User: The target is Mediator of RNA polymerase II transcription subunit 11.

Target sequence: MATYSLANERLRALEDIEREIGAILQNAGTVILELSKEKSNERLLDRQAAAFTASVQHVEAELSAQIRYLTQPPCAIMDSHSRKK

Starting antibody Fv, each chain numbered sequentially: VH: QVQLQQPGTELVNPGASLKMSCKTSGYSFTAYFMHWVKQTPGQGLEWIGAILPLTGLISYSQKFKGKATLTTDTSSSTAYMQLSSLTSEDSAVYYCARNEKLALAYWGQGTSVTVSS VL: QIVLTQSPSSLAVSVGEKVTLSCKSSQSLVLFLSQKNALAWYQQKSGRSPKLLLHWASTRASGVPDRFTGSGSGTDFTLTISSVKAEDLAVYYCQQQLGYSITFGGGTKLEIK

Backbone model:
């Protein structure tokens, strides 16, 4: 029960990371499209750059947490279900 | 320039729910996590949770799961926290704070909540 | 859960003295790509909101005097006030954000003699 629940929480965290990475890629696409214009909307670009930077920092932080969880001694990680992600 | 405005004081009855606001201005509301922090007298800072309006991602401290609910209203650039089933232990100052560079760079002035007997 | 342990819990010093505050993390706070530390320091004066002093362990926030310096990496971090002023009377907190979640240290209360 507890081992299975911990594994589900880890998978949920990885799914949240995947969703935020998806948002990062969409934001990058928006920036690229705006930069291709003759006159770029500077306010829009600043907003999208801030969002991009913030999301990358949070994804790096959450991935760092997940990496440390997966490299902990087995007794600290009951299921130790680290899979390729 | 960046401003987070919170109501100063809330007096509520035990057992009730309270939804408090954090009205923002001066930045792109959807691009940054909004965090909520509790501080009781004589205690330090306790993290409650955070919400990213852009994606709807929410993270709660285990202690506050089931107690706190975080929402946003993008049209008014306002973040909300609802506390349920209030008791005297919920009497505290509650801050909203905007995340930047993995730190809380901007803080509201705090909402002082008193749960009357 | 990552635990931050601050020491001392309180201290009193004279104006002009050097103060060193400790924050120890139960886990490394190093970010795997940027190699920055997800550690911040705050100052909170009585009746006021916390104020960000440092982020990434050692980078001063805008407007913070250079007498406040941060050092350390991994699990051991230090906030140093090189020459304490009367206005530095406050509680000092460290904070980690290795992930989407945050924890705070218990705080160090700095008093001026």
């Amino acid at each position: 029960m507890a081992t299975y629940s911990l594994a589900n929480e880890r998978l949920r965290a990885l799914e949240d990371i995947e969703r935020e990475i998806g948002a990062i890629l969409q934001n990058a696409g928006t920036v690229i499209l705006e930069l291709s214009k003759e006159k770029s909307n500077e306010r829009l670009l600043d907003r999208q750059a801030a969002a991009f930077t913030a999301s990358v920092q949070h994804v790096e932080a959450e991935l760092s947490a997940q990496i440390r969880y997966l490299t902990q001694p087995p007794c600290a990680i009951m299921d130790s279900h680290s899979r390729k992600k | 320039q960046v401003q987070l405005q919170q109501p100063g004081t809330e007096l509520v009855n035990p057992g009730a729910s309270l939804k408090m606001s954090c009205k923002t201005s001066g930045y792109s509301f959807t691009a940054y996590f909004m965090h909520w922090v509790k501080q009781t007298p004589g205690q330090g800072l306790e993290w409650i949770g955070a919400i990213l309006p852009l994606t709807g991602l929410i993270s709660y401290s285990q202690k506050f799961k089931g107690k706190a609910t975080l929402t946003t209203d993008t049209s008014s650039s306002t973040a909300y926290m609802q506390l349920s089933s209030l008791t005297s232990e919920d009497s505290a100052v509650y801050y909203c704070a905007r995340n930047e560079k993995l730190a809380l760079a901007y803080w509201g002035q705090g909402t002082s909540v008193t749960v009357s007997s | 859960q990552i635990v931050l342990t601050q020491s001392p819990s309180s201290l009193a010093v004279s104006v002009g003295e050097k103060v060193t505050l400790s924050c120890k993390s139960s886990q490394s706070l190093v970010l795997f790509l940027s190699q920055k530390n997800a550690l911040a320091w705050y100052q909170q004066k009585s009746g006021r909101s916390p104020k960000l002093l440092l982020h990434w362990a050692s980078t001063r926030a805008s407007g913070v005097p250079d007498r406040f310096t941060g050092s350390g990496s991994g699990t051991d971090f230090t906030l140093t006030i090189s020459s304490v002023k009367a206005e530095d009377l406050a509680v000092y907190y460290c904070q980690q954000q290795l992930g989407y979640s945050i924890t705070f240290g218990g705080g160090t209360k700095l008093e001026i003699k």

Expert: All structures and binding changes here are computational predictions, not experimental observations.

User: What does LC Leu31→Phe + LC Ser34→Gly + LC Leu98→Val do?

Expert: Predicted binding is much weaker. Originally, LC Leu31 rests against target Glu60 and Ala61, LC Ser34 hydrogen-bonds to that glutamate, and LC Leu98 meets target Ala65. Glycine removes a hydroxyl, but the candidate cannot be placed reliably, so the cause is uncertain.

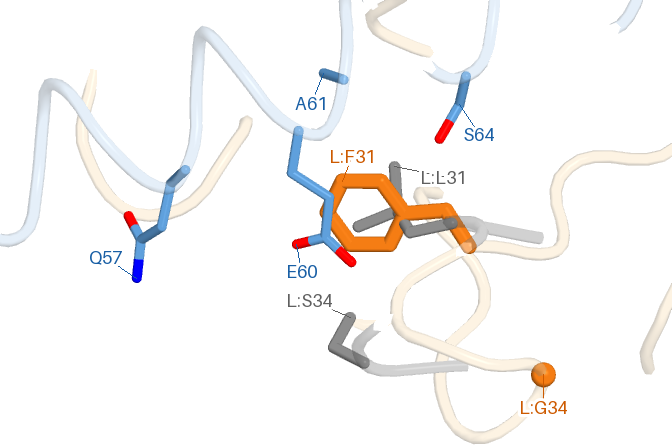
LC Leu31→Phe + LC Ser34→Gly overlaid on the earlier pose, with old side chains gray, new ones orange, and target residues, including Glu60 and Ala61, blue. Here and below, any dashes link polar atoms that lie close in one sampled model; the text counts only contacts that most of the models share.

User: And HC Phe33→Tyr + LC Ser28→Asp?

Expert: Predicted binding is essentially unchanged, so the start remains the running best. HC Tyr33 adds a hydrogen bond to target Glu20, while LC Asp28 trades a side-chain hydrogen bond to target Arg68 for packing. The effects may cancel.

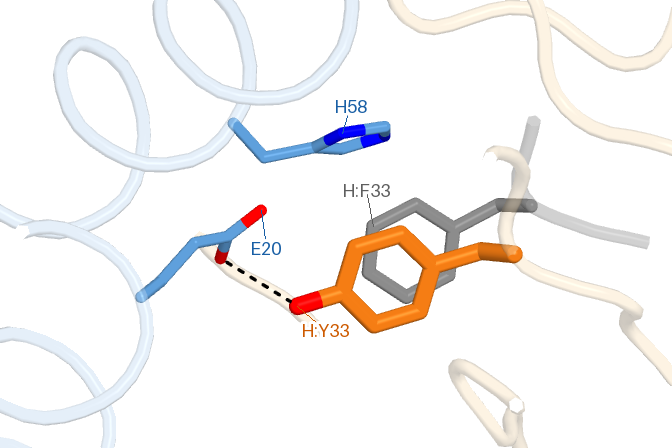
HC Phe33→Tyr beside target Glu20 and His58.

User: What about HC Phe33→Leu + HC Leu54→Gln + LC Leu31→His?

Expert: This candidate is far less likely to bind, by the model. It replaces side chains lying against target His58, Glu60 and Ala61, although HC Leu54 has no consistent contact to lose. No dependable structure emerges to explain the drop.

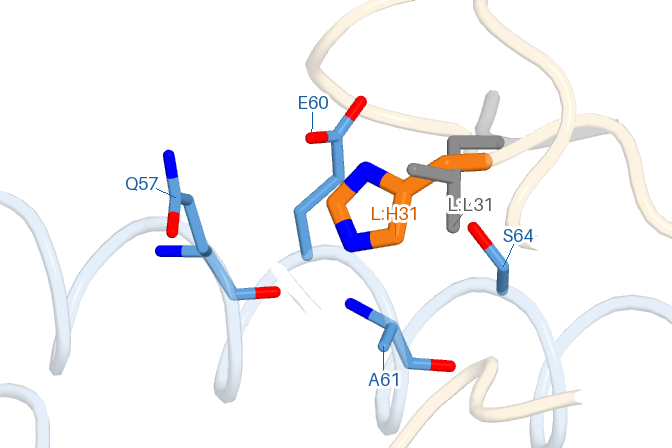
LC Leu31→His overlaid on the earlier pose near target Glu60 and Ala61.

User: How does HC Leu52→Phe + LC Phe32→Leu fare?

Expert: Predicted binding is much stronger, making this the running best. HC Leu52 only grazes target Glu20, whereas phenylalanine settles against target Ala51, whose small side chain plausibly leaves room for a ring. LC Leu32 gives up target Glu60 and Leu63 but keeps Ser64 and Ile67. HC Thr55 also replaces LC Tyr100 in hydrogen-bonding to target Glu20. Neither mutation can be credited alone.

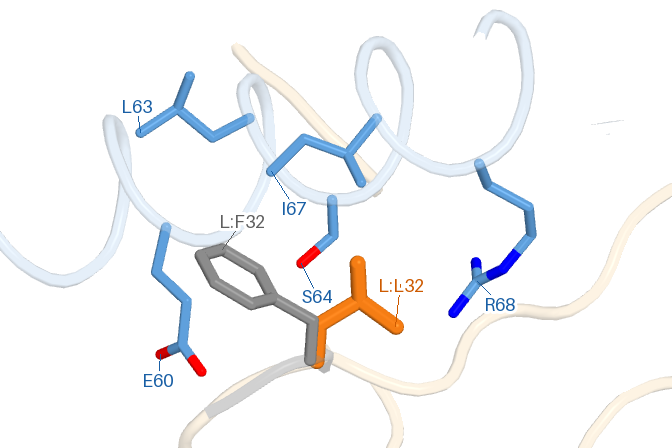
LC Phe32→Leu among target Glu60, Leu63, Ser64 and Ile67.

User: On that background, what does LC Gln97→Gly + LC Tyr100→Phe do?

Expert: It is predicted to destabilize the complex. Glycine loses the hydrogen bond from LC Gln97 to target His58. LC Phe100 still lies against target His58 and Glu62, but its backbone hydrogen bond to the latter disappears, suggesting these polar links matter.

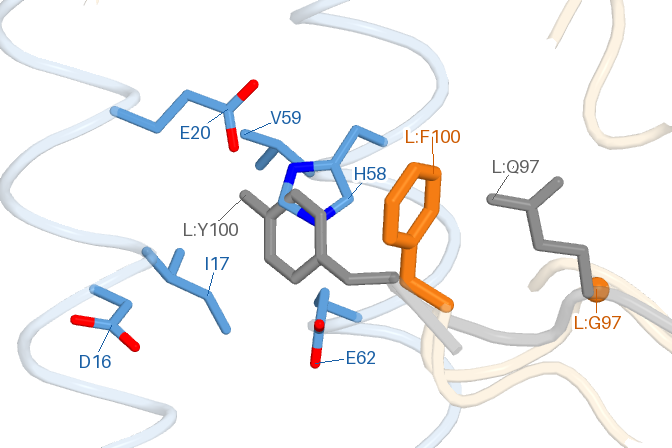
LC Gln97→Gly + LC Tyr100→Phe near target Glu20, His58 and Glu62.

User: And HC Tyr32→Ile + HC Asn99→Ser?

Expert: A much weaker binder is expected. HC Tyr32 covers target Ala50, while isoleucine only skims target Ala54, and HC Phe52 leaves target Ala51. HC Ser99 gains a hydrogen bond to target His58, apparently too little to repay the lost aromatic packing.

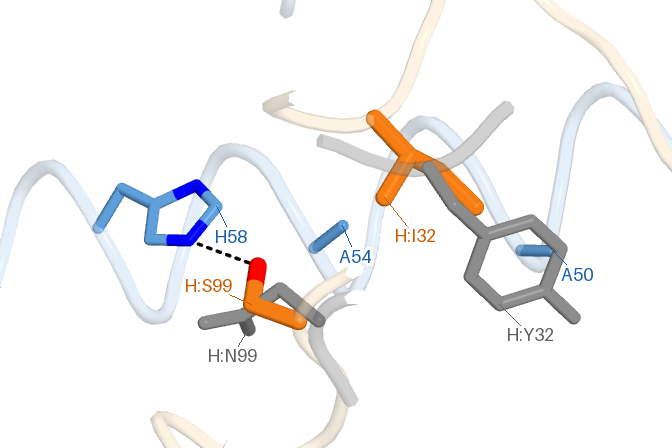
HC Tyr32→Ile + HC Asn99→Ser with target Ala50, Ala54 and His58.

User: What about LC Leu31→Ile + LC Tyr100→Asp?

Expert: Predicted binding is weaker. LC Ile31 keeps leucine's partners, but LC Asp100 loses the ring's packing against target His58 and Glu62. Placing a negative charge near that glutamate probably adds to the cost.

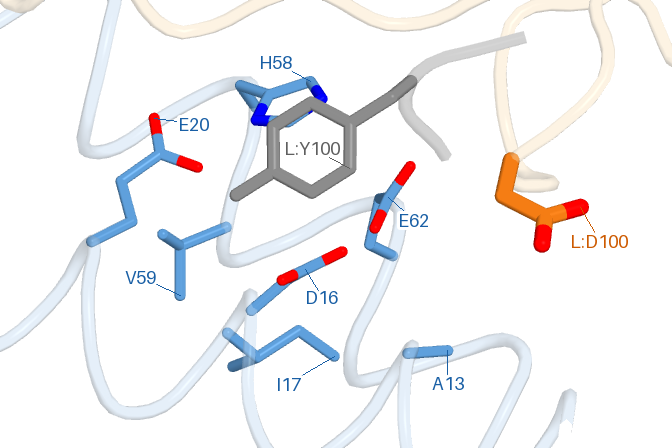
LC Tyr100→Asp near target Glu20, His58 and Glu62.

User: What happens with HC Leu57→Asn + LC Leu32→Val + LC Leu98→Ser?

Expert: These mutations are predicted to destabilize the complex greatly. LC Val32 preserves its contacts, but HC Asn57 and LC Ser98 hardly reach target Glu20 and Ala65, where the leucines sit snugly. The polar replacements seem to fill those spaces poorly.

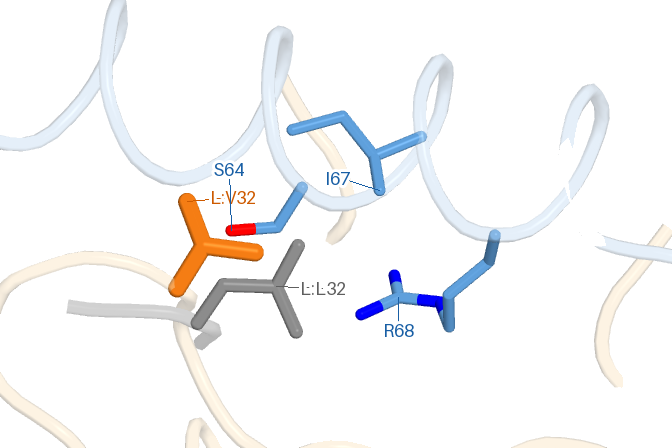
LC Leu32→Val beside target Ser64, Ile67 and Arg68.

User: And HC Lys101→Tyr + HC Leu102→Asn + LC Leu32→Ile?

Expert: By the model, binding is much less likely. In the running best, HC Lys101 only brushes the target, HC Leu102 covers target Gln57 and His58, and LC Leu32 meets target Ser64 and Ile67. The candidate's placement is too uncertain to show what survives.

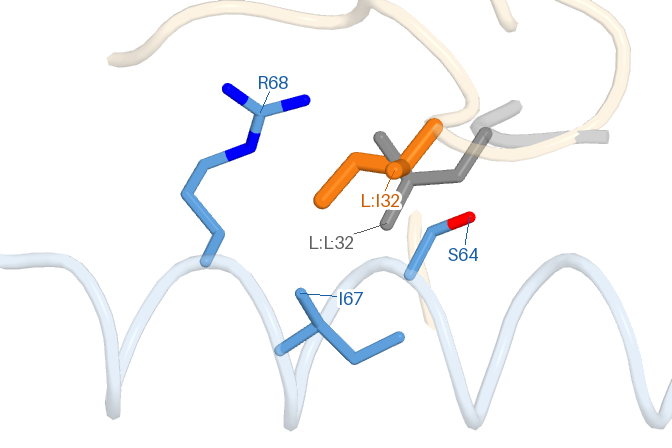
LC Leu32→Ile with target Ser64, Ile67 and Arg68.

User: How about HC Leu102→Phe + LC Tyr100→Phe?

Expert: Predicted binding is far weaker. HC Phe102 keeps target Gln57 but shifts from His58 to Ala61, perhaps because the ring fits leucine's space poorly. LC Phe100 again lacks the backbone hydrogen bond to target Glu62, so either mutation could contribute.

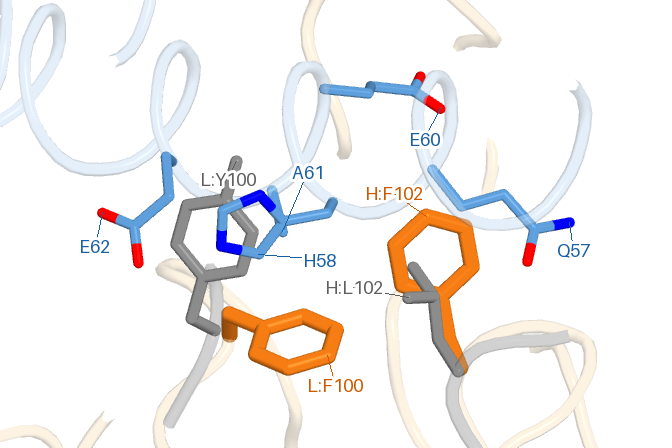
HC Leu102→Phe + LC Tyr100→Phe near target Gln57, His58 and Glu62, with the old binder overlaid on the new pose.

User: What does HC Leu57→Ile + LC Ser28→Lys + LC Leu32→Tyr give?

Expert: It is expected to be a weaker binder. HC Ile57 moves from target Glu20 to Asp16, and LC Tyr32 adds no contacts. LC Lys28 keeps its backbone hydrogen bond to target Arg68 but loses packing there, possibly through charge repulsion. HC contacts with target Arg47 and Ala50 also go.

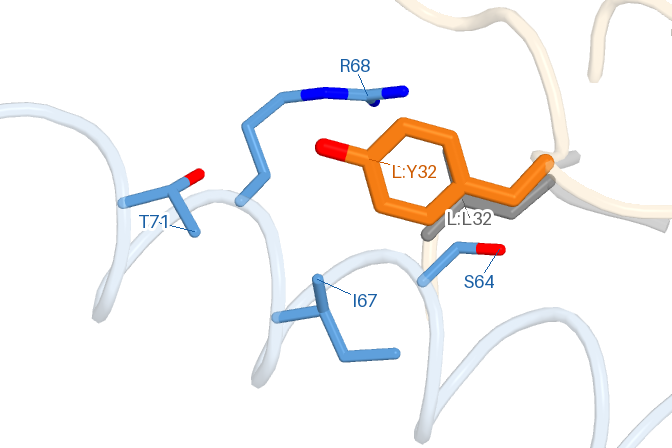
LC Leu32→Tyr near target Ser64, Ile67 and Arg68.

User: And HC Phe33→His + HC Phe52→Tyr + HC Asn99→His?

Expert: The complex is predicted to be strongly destabilized. HC His33 and HC Tyr52 gain hydrogen bonds to target His58 and Ser55 respectively, while HC His99 stays peripheral. However, packing against target Ala50 and Ala51 is lost, which may outweigh the new bonds.

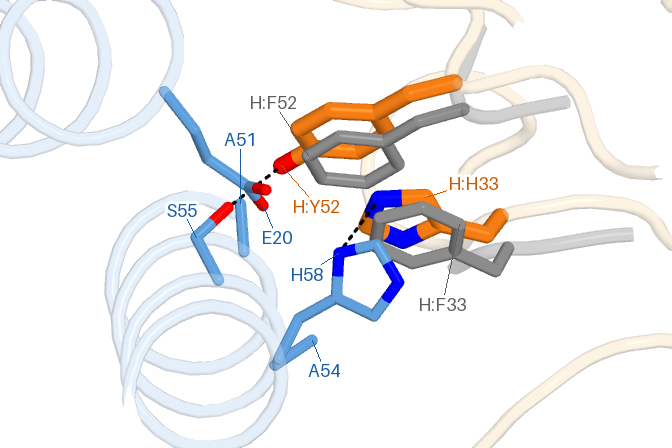
HC Phe33→His + HC Phe52→Tyr with target Ala51, Ser55 and His58.

User: What about HC Ala31→Leu + HC Phe52→Asn + LC Gln97→Leu?

Expert: The model makes this candidate far less likely to bind. HC Leu31 might crowd target Ala50 and Ala51, where alanine fits, while the other mutations remove the ring on target Ala51 and a hydrogen bond to target His58. Without a trustworthy structure, this explanation is tentative.

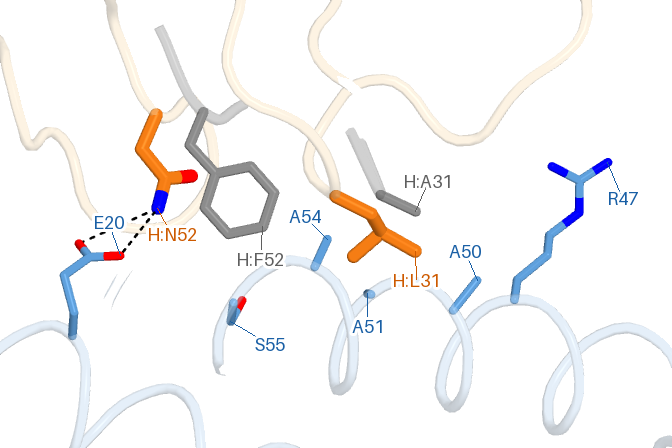
HC Ala31→Leu + HC Phe52→Asn near target Arg47, Ala50 and Ala51.

User: How does HC Thr30→Ser + HC Phe33→Tyr + LC Leu98→Tyr fare?

Expert: It is predicted to stabilize the complex and becomes the running best. Where leucine meets only target Ala65, LC Tyr98 spans target Ser64, Ala65 and Arg68, hydrogen-bonding to the arginine, as LC Gln27 now does too. HC Tyr33 and LC Tyr100 bond to target Glu20 in place of HC Thr55, while HC Ser30 remains marginal. LC Tyr98 is a plausible driver, since the earlier candidate with HC Tyr33 is neutral, but nothing isolates it.

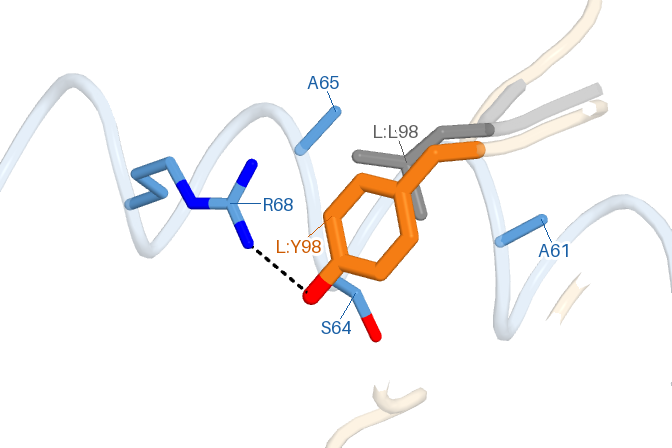
LC Leu98→Tyr beside target Ser64, Ala65 and Arg68.

User: From there, what does HC Tyr33→Arg + HC Phe52→Met do?

Expert: Predicted binding is weaker. HC Arg33 turns the hydrogen bond with target Glu20 into a salt bridge and also bonds to target His58. HC Met52, though, loses target Ala51 and finds no lasting partner, again suggesting that the ring's packing is valuable.

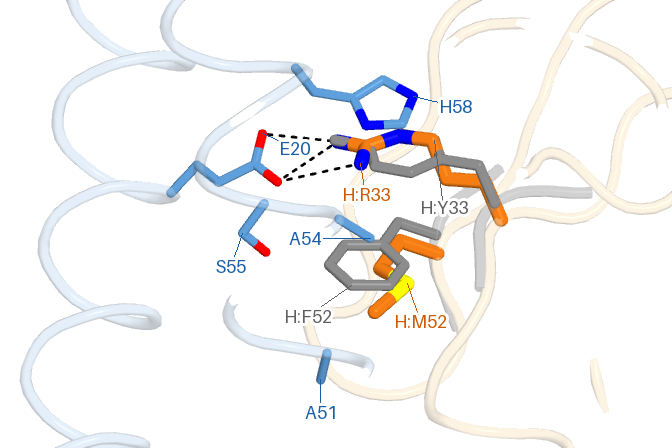
HC Tyr33→Arg + HC Phe52→Met with target Glu20, Ala51 and His58.

User: And LC Tyr98→Asn + LC Gly99→Asn?

Expert: This is expected to be a much weaker binder. Both asparagines make only glancing contact, losing the tyrosine's packing, its hydrogen bond to target Arg68, and glycine's backbone bond to target Ala61. Having no side chain may let glycine bring the loop close to the helix.

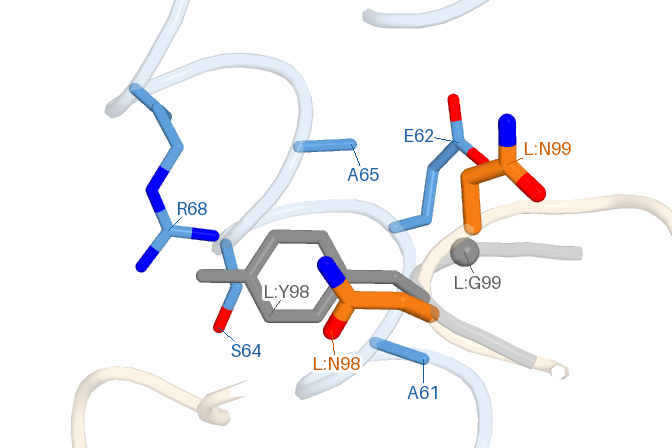
LC Tyr98→Asn + LC Gly99→Asn near target Ala61, Ala65 and Arg68.

User: What about HC Leu57→Val + LC Ser28→Arg + LC Leu31→Val?

Expert: Binding is far less likely, by the model. The valines shorten side chains that reach target Asp16, Glu60 and Ala61, and LC Arg28 could repel target Arg68. No reliable arrangement is predicted, so the cause stays open.

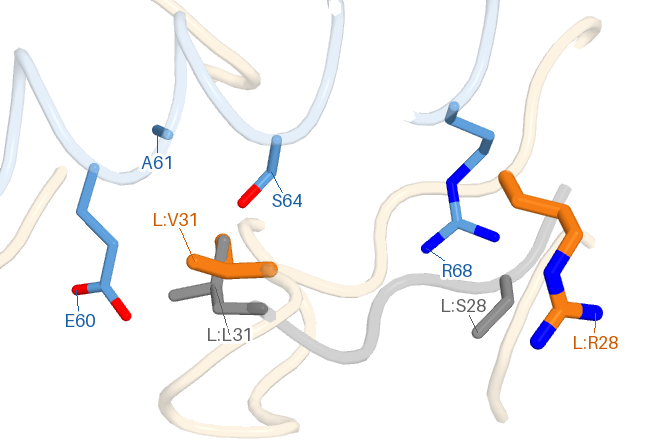
LC Ser28→Arg + LC Leu31→Val with target Glu60, Ala61 and Arg68.

User: Which design is best overall?

Expert: The one carrying HC Thr30→Ser + HC Phe33→Tyr + HC Leu52→Phe + LC Phe32→Leu + LC Leu98→Tyr. Its predicted binding is much stronger than the start's, and its interface is modelled with confidence.

Its sequence: VH: QVQLQQPGTELVNPGASLKMSCKTSGYSFSAYYMHWVKQTPGQGLEWIGAIFPLTGLISYSQKFKGKATLTTDTSSSTAYMQLSSLTSEDSAVYYCARNEKLALAYWGQGTSVTVSS VL: QIVLTQSPSSLAVSVGEKVTLSCKSSQSLVLLLSQKNALAWYQQKSGRSPKLLLHWASTRASGVPDRFTGSGSGTDFTLTISSVKAEDLAVYYCQQQYGYSITFGGGTKLEIK

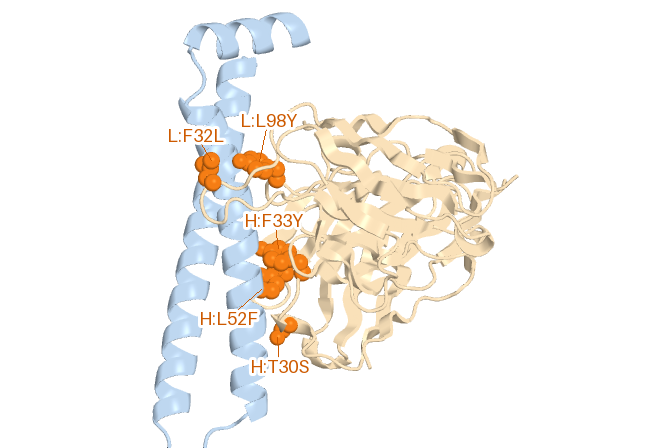
The whole final complex, with the target pale blue, the binder pale orange, and side chains that differ from the start as orange spheres.

User: What does this target want from a binder?

Expert: The predictions favor aromatic rings against the target's helical alanines: HC Tyr32 on Ala50, HC Phe52 on Ala51 and LC Tyr98 on Ala65. Tyrosine suits sites where it can both pack and hydrogen-bond, with LC Tyr98 reaching target Arg68, and HC Tyr33 and LC Tyr100 linking target His58 and Glu20.

They also favor keeping HC Leu102, LC Leu31 and LC Leu32 for nonpolar packing from target Gln57 to Ile67, and LC Ser34, LC Gln97 and LC Gly99 for hydrogen bonds to target Glu60, His58 and Ala61 respectively.

They disfavor small polar replacements at packing positions, like charges beside target Glu62 or Arg68, and new polar bonds gained at the expense of packing. Because every candidate combines mutations, these preferences for single positions remain inferences.